Engineer: The target is a bacterial GCN5-related N-acetyltransferase, with this sequence: MQPPSIQFVTPATPDQLTATRLIFTEYAEQLGIDLCFQGFEAELADLPGAYDAPQGALLLAMVDGEVVGCCALRALDAVDYPNAAEMKRLYVRKAFRRFGLGRQLAEAVLDMARAAGYHSVLLDTLDDMESARALYAEVGFVEIPPYYHNPIAGAHYLKVDL

The starting minibinder is: MSEELKKRMLKLAKKIAEEVKPELDDDDDGIEPLKVEEVTDDDGNKYTAFLYKGAEAVLLIIRDEKGNRSIFIIEKEPGTDKPKVEVVASRN

This is the structural model for those sequences.
């Protein structure tokens, strides 16, 4: 493959971390909800924080220097799921959702989780679009009971075994 | 980007979309990109187009000699043969 205009990168520079904060904020705005209950503001301030290698992962999808998507992984301390990670902040800007980037980001993060030795990856999602749920199913996620208390109604909880 | 440059870039994008039609047997969301070579015109503008198999859209990046850069997404309007071109990013 020659130099593609679409690249996945782990943010390493201050400019890239700033771009991460911006795309994470865009994600939160698209959900239309306040994520303060999850410690979102502290998460942004501490980036890469829990998403830092090797226990975590943080990928940006970039098109010619523009950040157009993201996905993150952190260790999960869940009683019922030993040696698990949690996938967070999977998002692709609407204009770029025709290129399979969401699936590619998710698959890349799952590969990183597998390389880090996790046995499973969990997530919760508030996206009621059928395409988002179809994407998770195609990647291998199955619905599970809630693994934490979420005050926001309409959440779905998914898991994939690695 | 000047209005004339925008018109020329849009015309090229529409021509590329018509010449490199997506394969009709693409029934997934197309995770394998098709690559279109970079072209530099006589004015020094660089045009790079990518067609993603299964995605009925073209990603087009145009860069001039002054460093201005625009990103377009070119897709087919449902029910027509006419391409729809959306400017999704620009910078100087």
């Amino acid at each position: 493959m020659q130099p593609p205009s679409i690249q996945f990168v782990t943010p390493a520079t201050p400019d890239q971390l700033t771009a991460t904060r911006l795309i994470f904020t865009e994600y939160a705005e698209q959900l239309g909800i306040d994520l303060c209950f999850q410690g979102f503001e502290a998460e942004l301030a501490d980036l890469p924080g829990a998403y830092d290698a090797p226990q975590g992962a943080l990928l940006l999808a970039m098109v010619d220097g523009e950040v157009v998507g993201c996905c993150a992984l952190r260790a999960l301390d869940a009683v019922d799921y030993p040696n698990a990670a949690e996938m967070k902040r999977l998002y692709v800007r609407k204009a770029f959702r025709r290129f399979g980037l969401g699936r590619q980001l998710a698959e890349a993060v799952l590969d990183m989780a597998r390389a880090a030795g996790y046995h499973s990856v969990l997530l919760d999602t508030l996206d009621d679009m059928e395409s988002a749920r179809a994407l998770y199913a195609e990647v291998g996620f199955v619905e599970i009971p809630p693994y934490y208390h979420n005050p926001i109604a309409g959440a779905h909880y998914l898991k994939v075994d690695l | 980007m000047s209005e004339e440059l925008k018109k020329r870039m849009l015309k090229l994008a529409k021509k590329i979309a018509e010449e490199v039609k997506p394969e009709l047997d693409d029934d997934d969301d197309g995770i394998e990109p098709l690559k279109v070579e970079e072209v530099t015109d006589d004015d020094g503008n660089k045009y790079t187009a990518f067609l993603y198999k299964g995605a009925e859209a073209v990603l087009l990046i145009i860069r001039d000699e002054k460093g201005n850069r625009s990103i377009f997404i070119i897709e087919k309007e449902p029910g027509t043969d006419k391409p729809k071109v959306e400017v999704v990013a620009s910078r100087n």

Analyst: Every structure and outcome here comes from computational prediction, and none has been confirmed by experiment.

Engineer: The first trial is L59I/R69F/A89G, all on binder strands. The starting design has no reliable pose, so the old residues have no known contacts. Is this bad news for binding?

Analyst: Yes, predicted binding suffers. The variant has no reliable pose either, so contacts cannot explain the drop.

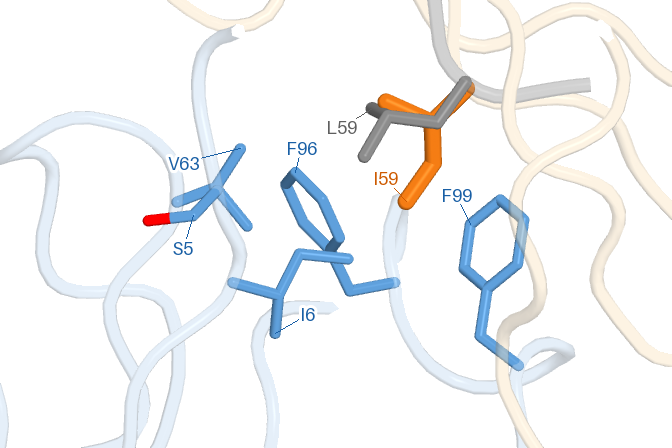
Binder mutation L59I near target I6, V63, F96 and F99, with the old side chain gray, the new one orange and target residues blue. Only one of the repeated predictions is pictured each time, with dashes for its possible hydrogen bonds; the text goes by what most predictions agree on, which may be fewer bonds.

Engineer: D29Q/L59F/V88T changes a loop residue and two strand residues, again without known contacts. Does it compromise binding relative to the starting design?

Analyst: No, it is predicted to roughly match it. The placement stays uncertain, and the starting design remains the running best.

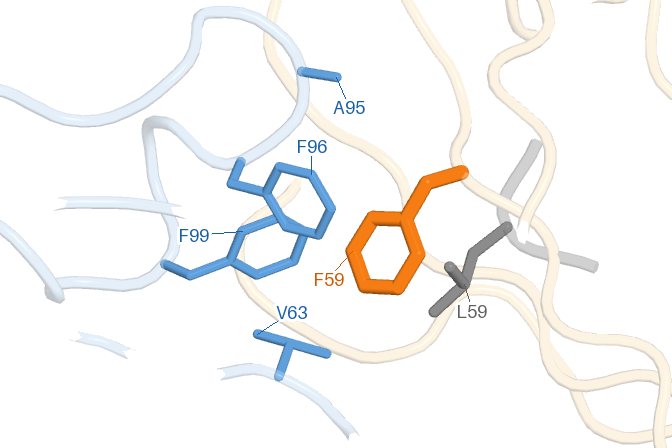
Binder L59F near target V63, A95, F96 and F99, with the old binder overlaid on the new pose.

Engineer: Is L59Q/R69H/R91L, at strand positions with no established partners, expected to keep, gain or lose binding?

Analyst: It is expected to lose binding. With no trustworthy pose, I cannot tie that to any one mutation.

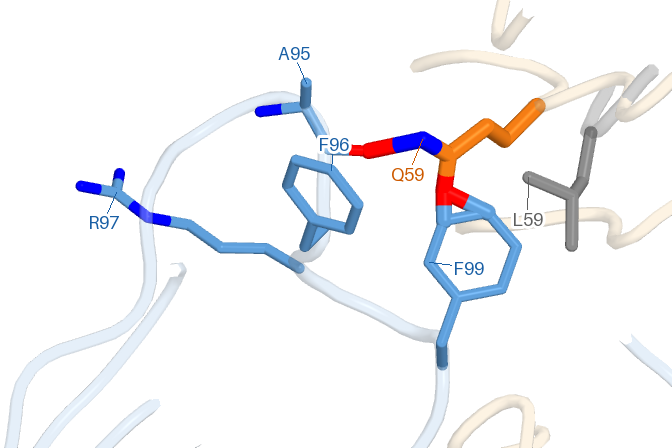
Binder L59Q near target A95, F96, R97 and F99, with the old binder overlaid on the new pose.

Engineer: L59Q/E86D/A89M also alters strand residues whose partners are unknown. Is it an improvement?

Analyst: No, the prediction is a step backward, still without a settled pose. Both variants with polar glutamine at binder position 59 fare worse, but each carries other mutations too.

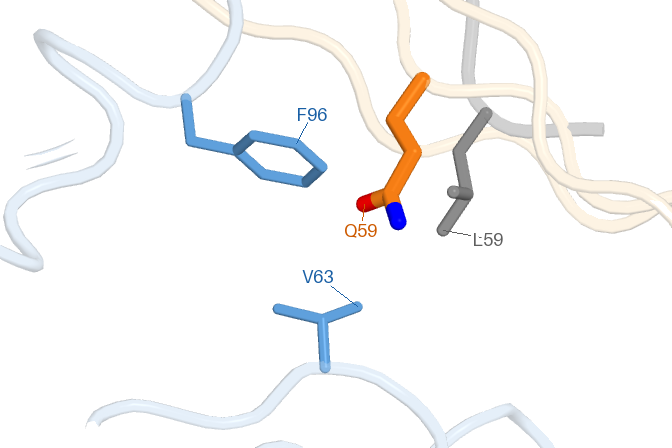
Binder L59Q near target V63 and F96, with the old binder overlaid on the new pose.

Engineer: A57V enlarges an alanine on the binder's third strand, so far without assignable contacts. Tell me if it compromises binding.

Analyst: It doesn't; it strengthens predicted binding and becomes the running best. A credible pose appears, with V57 against target R98 and F99. Valine suits a strand, and its extra methyl groups probably help seat the binder on this target loop.

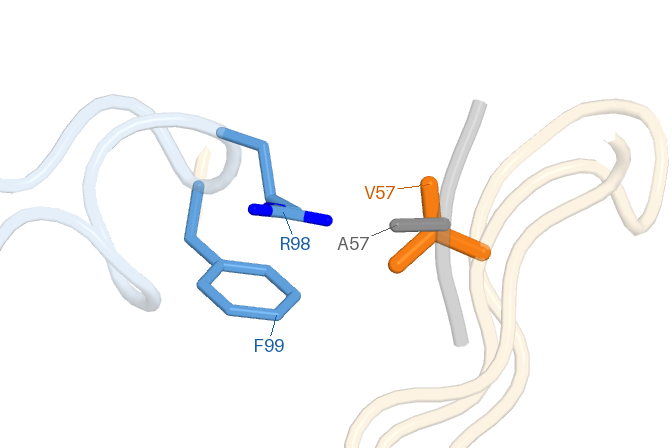
Binder A57V beside target R98 and F99.

Engineer: Next is I31D/F50N/R91F. Binder loop residue I31 grazes target F8, F99, G100, L101 and Q104. On the strands, F50 rests on target S5, and R91 brushes target D64 and E66. Is this bad news?

Analyst: Yes, modelled binding falls and the pose becomes uncertain again. Putting polar groups in place of hydrophobic ones at 31 and 50 may be responsible, though R91F could contribute as well.

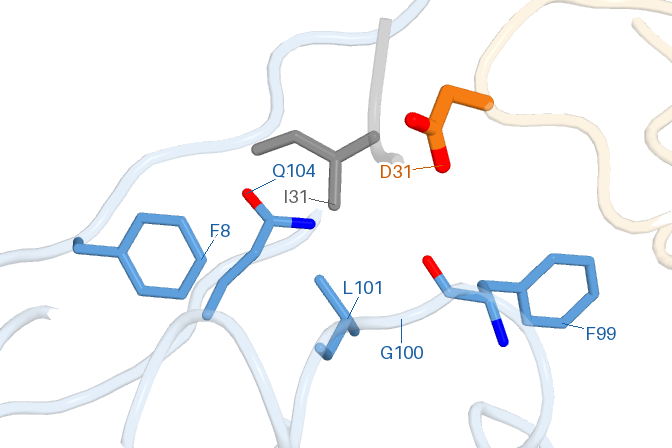
Binder I31D near target F8, F99, G100, L101 and Q104.

Engineer: Binder I73, on the fourth strand, lies against target A95, F96, R98 and F99. Does I73D compromise binding relative to the running best?

Analyst: No, it is a large predicted improvement and is carried forward. D73 only skims target A95, but the pose shifts. Binder D29 gains a salt bridge to target R103, binder I31 a backbone hydrogen bond to target F99, and binder T48 contact with target M1. Meanwhile binder F50 leaves target S5, and binder Y52 leaves target F99. The gain probably comes from this new placement, since the aspartate itself touches so little.

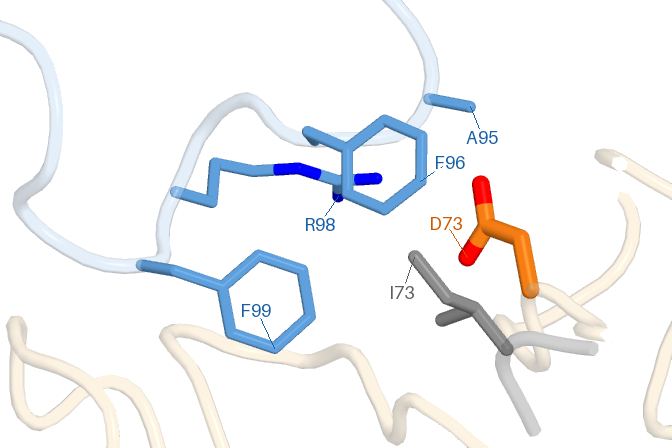
Binder I73D near target A95, F96, R98 and F99.

Engineer: Now I31L/F50W/D73I. Binder I31 contacts target I6 and F99 and has that backbone bond, F50 covers target M1, P3 and P4, and D73 skims target A95. Should this keep, gain or lose binding?

Analyst: It is expected to gain a great deal, and it becomes the running best. L31 and W50 keep their predecessors' partners, and the restored I73 sits on target A95 and F99, while binder T48 loosens from target M1. Tryptophan offers the prolines a broader ring, and isoleucine suits a nonpolar patch, but this trial cannot divide the credit.

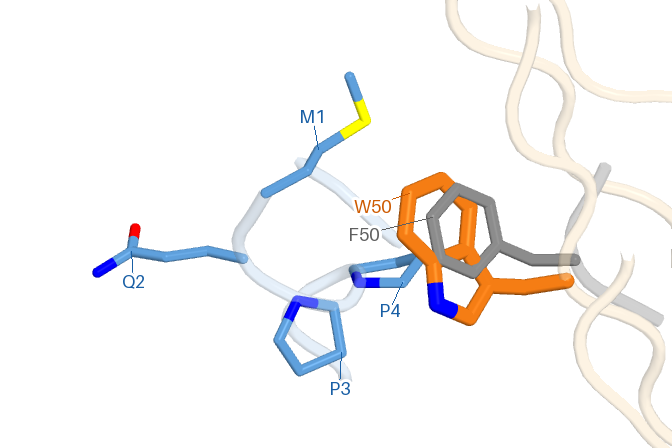
Binder F50W beside target M1, Q2, P3 and P4.

Engineer: With binder I73 back on target A95 and F99, is I73F an improvement?

Analyst: No, it is a big step backward in the prediction. F73 keeps target A95 but loses F99. The rigid ring probably fits this spot less well than isoleucine, so being hydrophobic is not enough.

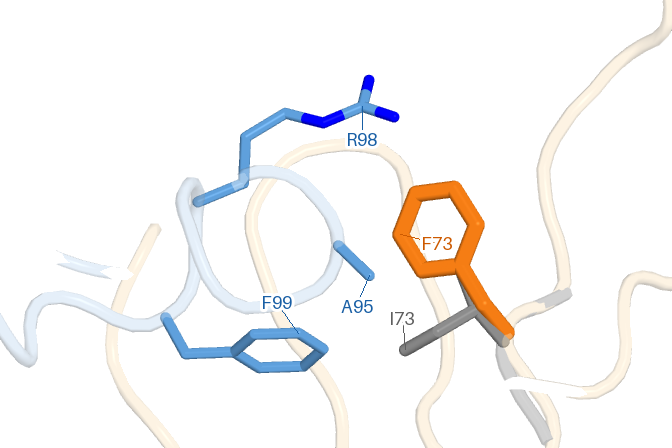
Binder I73F near target A95, R98 and F99.

Engineer: Take G30P/L31F/D64F. Binder G30 lightly touches target R98, F99 and G100. L31 contacts target I6 and F99, with the backbone bond to F99. The binder's own D64, on its third strand, grazes target M1. Tell me if this compromises binding.

Analyst: Yes, predicted binding is compromised. P30 brushes target F99 and Q104, F31 adds target L101, F64 has no consistent partner, and binder T48 settles on target M1. But the backbone bond disappears, as does the salt bridge from binder D29 to target R103. Proline and a bulky ring may distort the binder loop, though neither is tested alone.

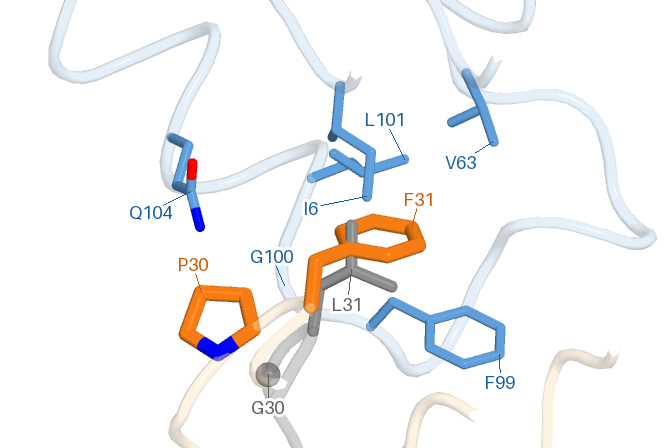
Binder L31F and G30P near target I6, V63, F99, G100, L101 and Q104.

Engineer: Binder R69, on the fourth strand, forms salt bridges with target D64 and E66, hydrogen bonds to the backbone of that D64, and lies against E66. Is R69H bad news?

Analyst: Yes, predicted binding suffers badly. H69 still touches and hydrogen bonds to both acids, but its salt bridges are gone. New contacts from binder I61 to target D64 and binder R91 to target E66 don't compensate. Histidine is shorter and mostly neutral, so the acidic patch likely needs arginine's charge and reach.

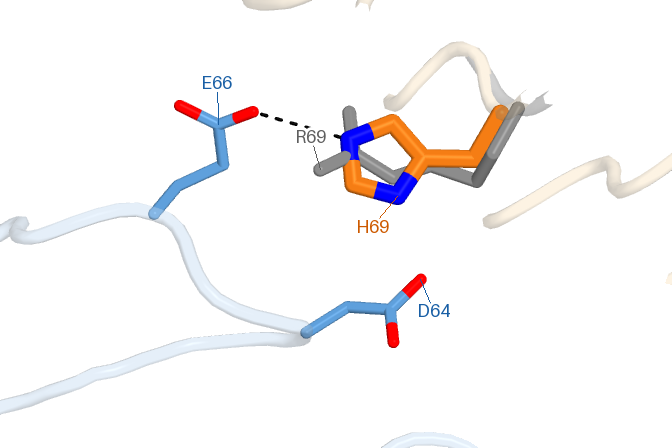
Binder R69H beside target D64 and E66.

Engineer: Binder Y52, on the second strand, leans on target I6. Does Y52W compromise binding relative to the running best?

Analyst: No, it roughly matches it in the prediction, so tyrosine stays. W52 reaches target P4 as well as I6, while binder L59 loses target F96. The gain and loss may cancel.

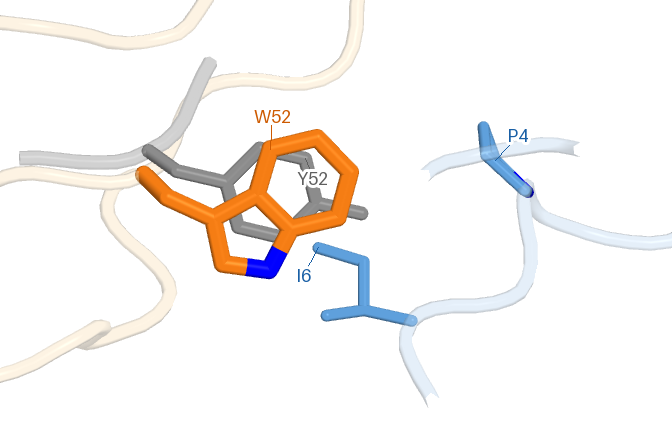
Binder Y52W beside target P4 and I6.

Engineer: Binder T48, on the same strand, only grazes target M1. Is T48F expected to keep, gain or lose binding?

Analyst: It is expected to keep about the same binding, and is not adopted. F48 makes fuller contact with target M1, but binder D29 loses its salt bridge to target R103. Extra contact at the target's very tip seems to bring no net benefit.

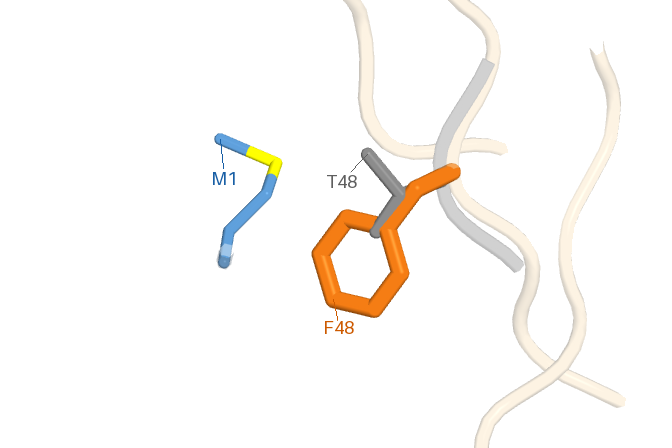
Binder T48F beside target M1.

Engineer: Binder W50 covers target M1, P3 and P4. Is W50I an improvement?

Analyst: No, modelled binding drops steeply, and no dependable pose remains. Flat aromatic rings stack well on prolines, which isoleucine cannot imitate. Both phenylalanine and tryptophan support a pose here, suggesting that a ring anchors the target's N-terminus.

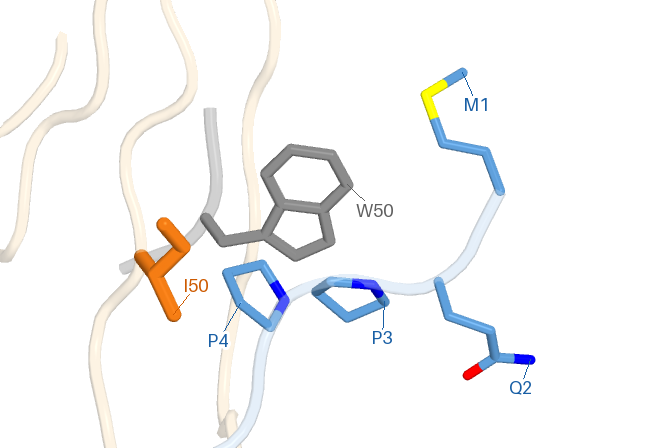
Binder W50I near target M1, Q2, P3 and P4.

Engineer: Binder loop residue A55 rests against target R98, and their backbones share a hydrogen bond. Tell me if A55S compromises binding.

Analyst: No, predicted binding is intact, though no better, so alanine stays. S55 keeps the backbone bond but loses the packing, and binder L31 picks up target L101. The backbone bond, which either residue can supply, probably matters more than the methyl group.

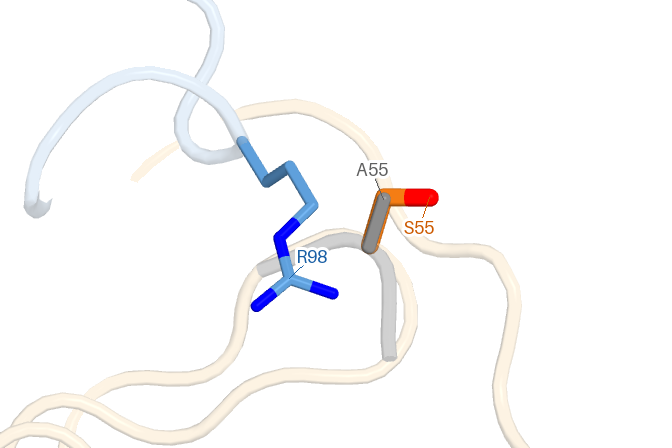
Binder A55S beside target R98.

Engineer: Next is V58A/D64N/R91Y, all on strands. Binder V58 brushes target F99, binder D64 brushes target M1, and binder R91 forms a salt bridge with target D64. Is this bad news?

Analyst: Yes, predicted binding falls sharply. A58 still brushes target F99, N64 has no lasting contact, and Y91 lies on target E66 without the salt bridge. Elsewhere, binder L31 trades packing on target F99 for Q104, W50 loses target M1, and D29 loses target R103. New hydrogen bonds from binder Y52 and E56 to the target backbone at P4 and R98 don't make up for it. Removing a positive charge beside the acids is a plausible cause, but it is not isolated.

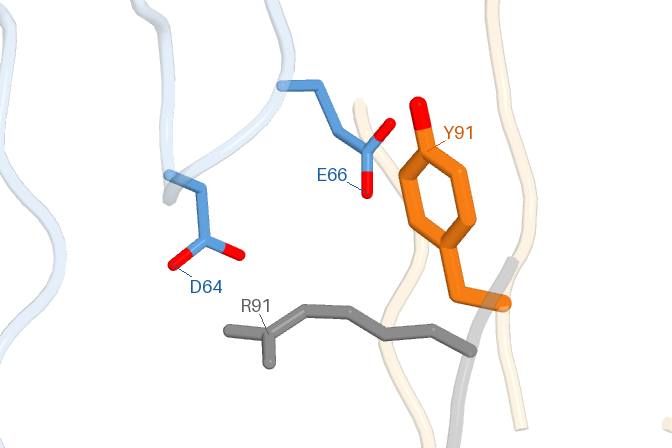
Binder R91Y beside target D64 and E66.

Engineer: Binder L31 sits on target I6 and F99, with its backbone bond to F99. Does L31I compromise binding relative to the running best?

Analyst: Yes, heavily, according to the prediction. I31 keeps its packing on target F99 but loses I6 and the backbone bond. Binder E56 gains contact with target R98, while binder A55 loses its backbone bond there and D29 loses target R103. Isoleucine made leucine's contacts in an earlier design, so it can fit. In this setting, though, its branching next to the backbone may seat the loop less well.

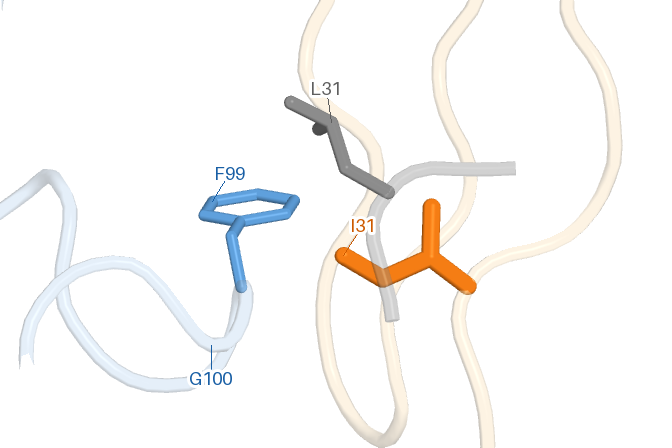
Binder L31I near target F99 and G100, with the old binder overlaid on the new pose.

Engineer: Binder R69 holds target D64 and E66 through salt bridges, packing and a bond to the D64 backbone. Should R69N keep, gain or lose binding?

Analyst: It is expected to lose a great deal. N69 manages only hydrogen bonding to target D64. Binder R91 gains a salt bridge to target E66, but binder D29 loses target R103 and L59 loses target F96. As with histidine, a shorter, uncharged hydrogen bonder seems a poor substitute for arginine.

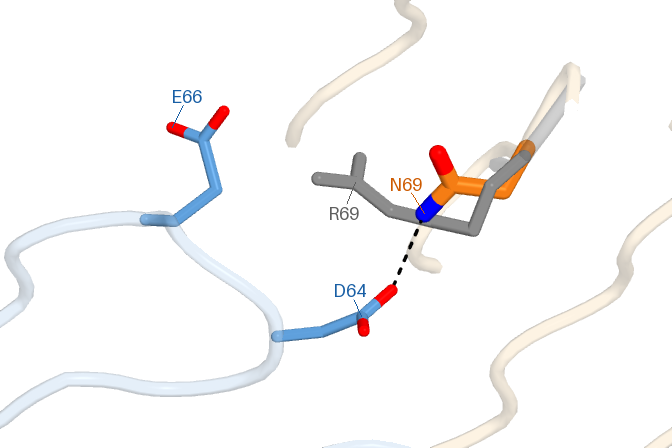
Binder R69N beside target D64 and E66.

Engineer: Which design is best overall?

Analyst: The one carrying I31L/F50W/A57V, with position 73 back at its original isoleucine. It has a confidently modelled interface and is predicted to bind far better than the start. Its sequence is: MSEELKKRMLKLAKKIAEEVKPELDDDDDGLEPLKVEEVTDDDGNKYTAWLYKGAEVVLLIIRDEKGNRSIFIIEKEPGTDKPKVEVVASRN

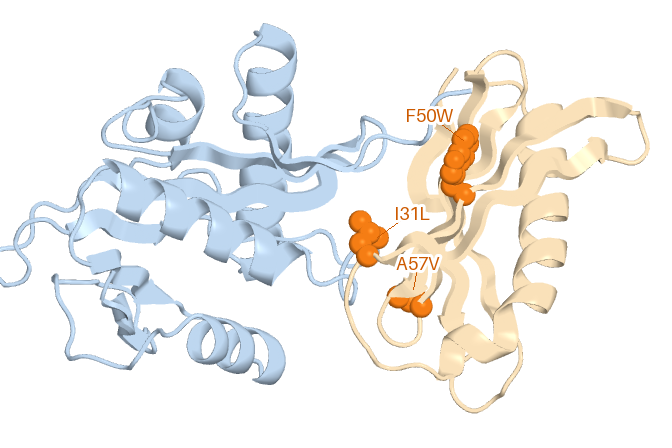
The final complex, with the target pale blue, the binder pale orange and side chains that differ from the start as orange spheres.

Engineer: So what does this target want from a binder?

Analyst: The predictions favor a well-fitted hydrophobic face against the target loop from A95 to F99, supplied by binder V57, L59, I71, I73 and V88. Binder L31 and A55 fasten that loop through backbone hydrogen bonds, with leucine preferred at 31, where it also reaches target I6. At the target's N-terminus they favor an aromatic ring, binder W50, over M1, P3 and P4, flanked by binder Y52 and I61.

They also favor positive charge facing target D64 and E66, most clearly binder R69, with R63 and R91 alongside. Binder E75 and D29 pair with target R98 and R103, although the D29 bridge can vanish without a net predicted loss.

The changes to avoid are isoleucine at binder position 31 or 50, phenylalanine at 73, and histidine or asparagine at 69. Larger rings at 48 or 52 and serine at 55 are tolerated, but bring no predicted gain.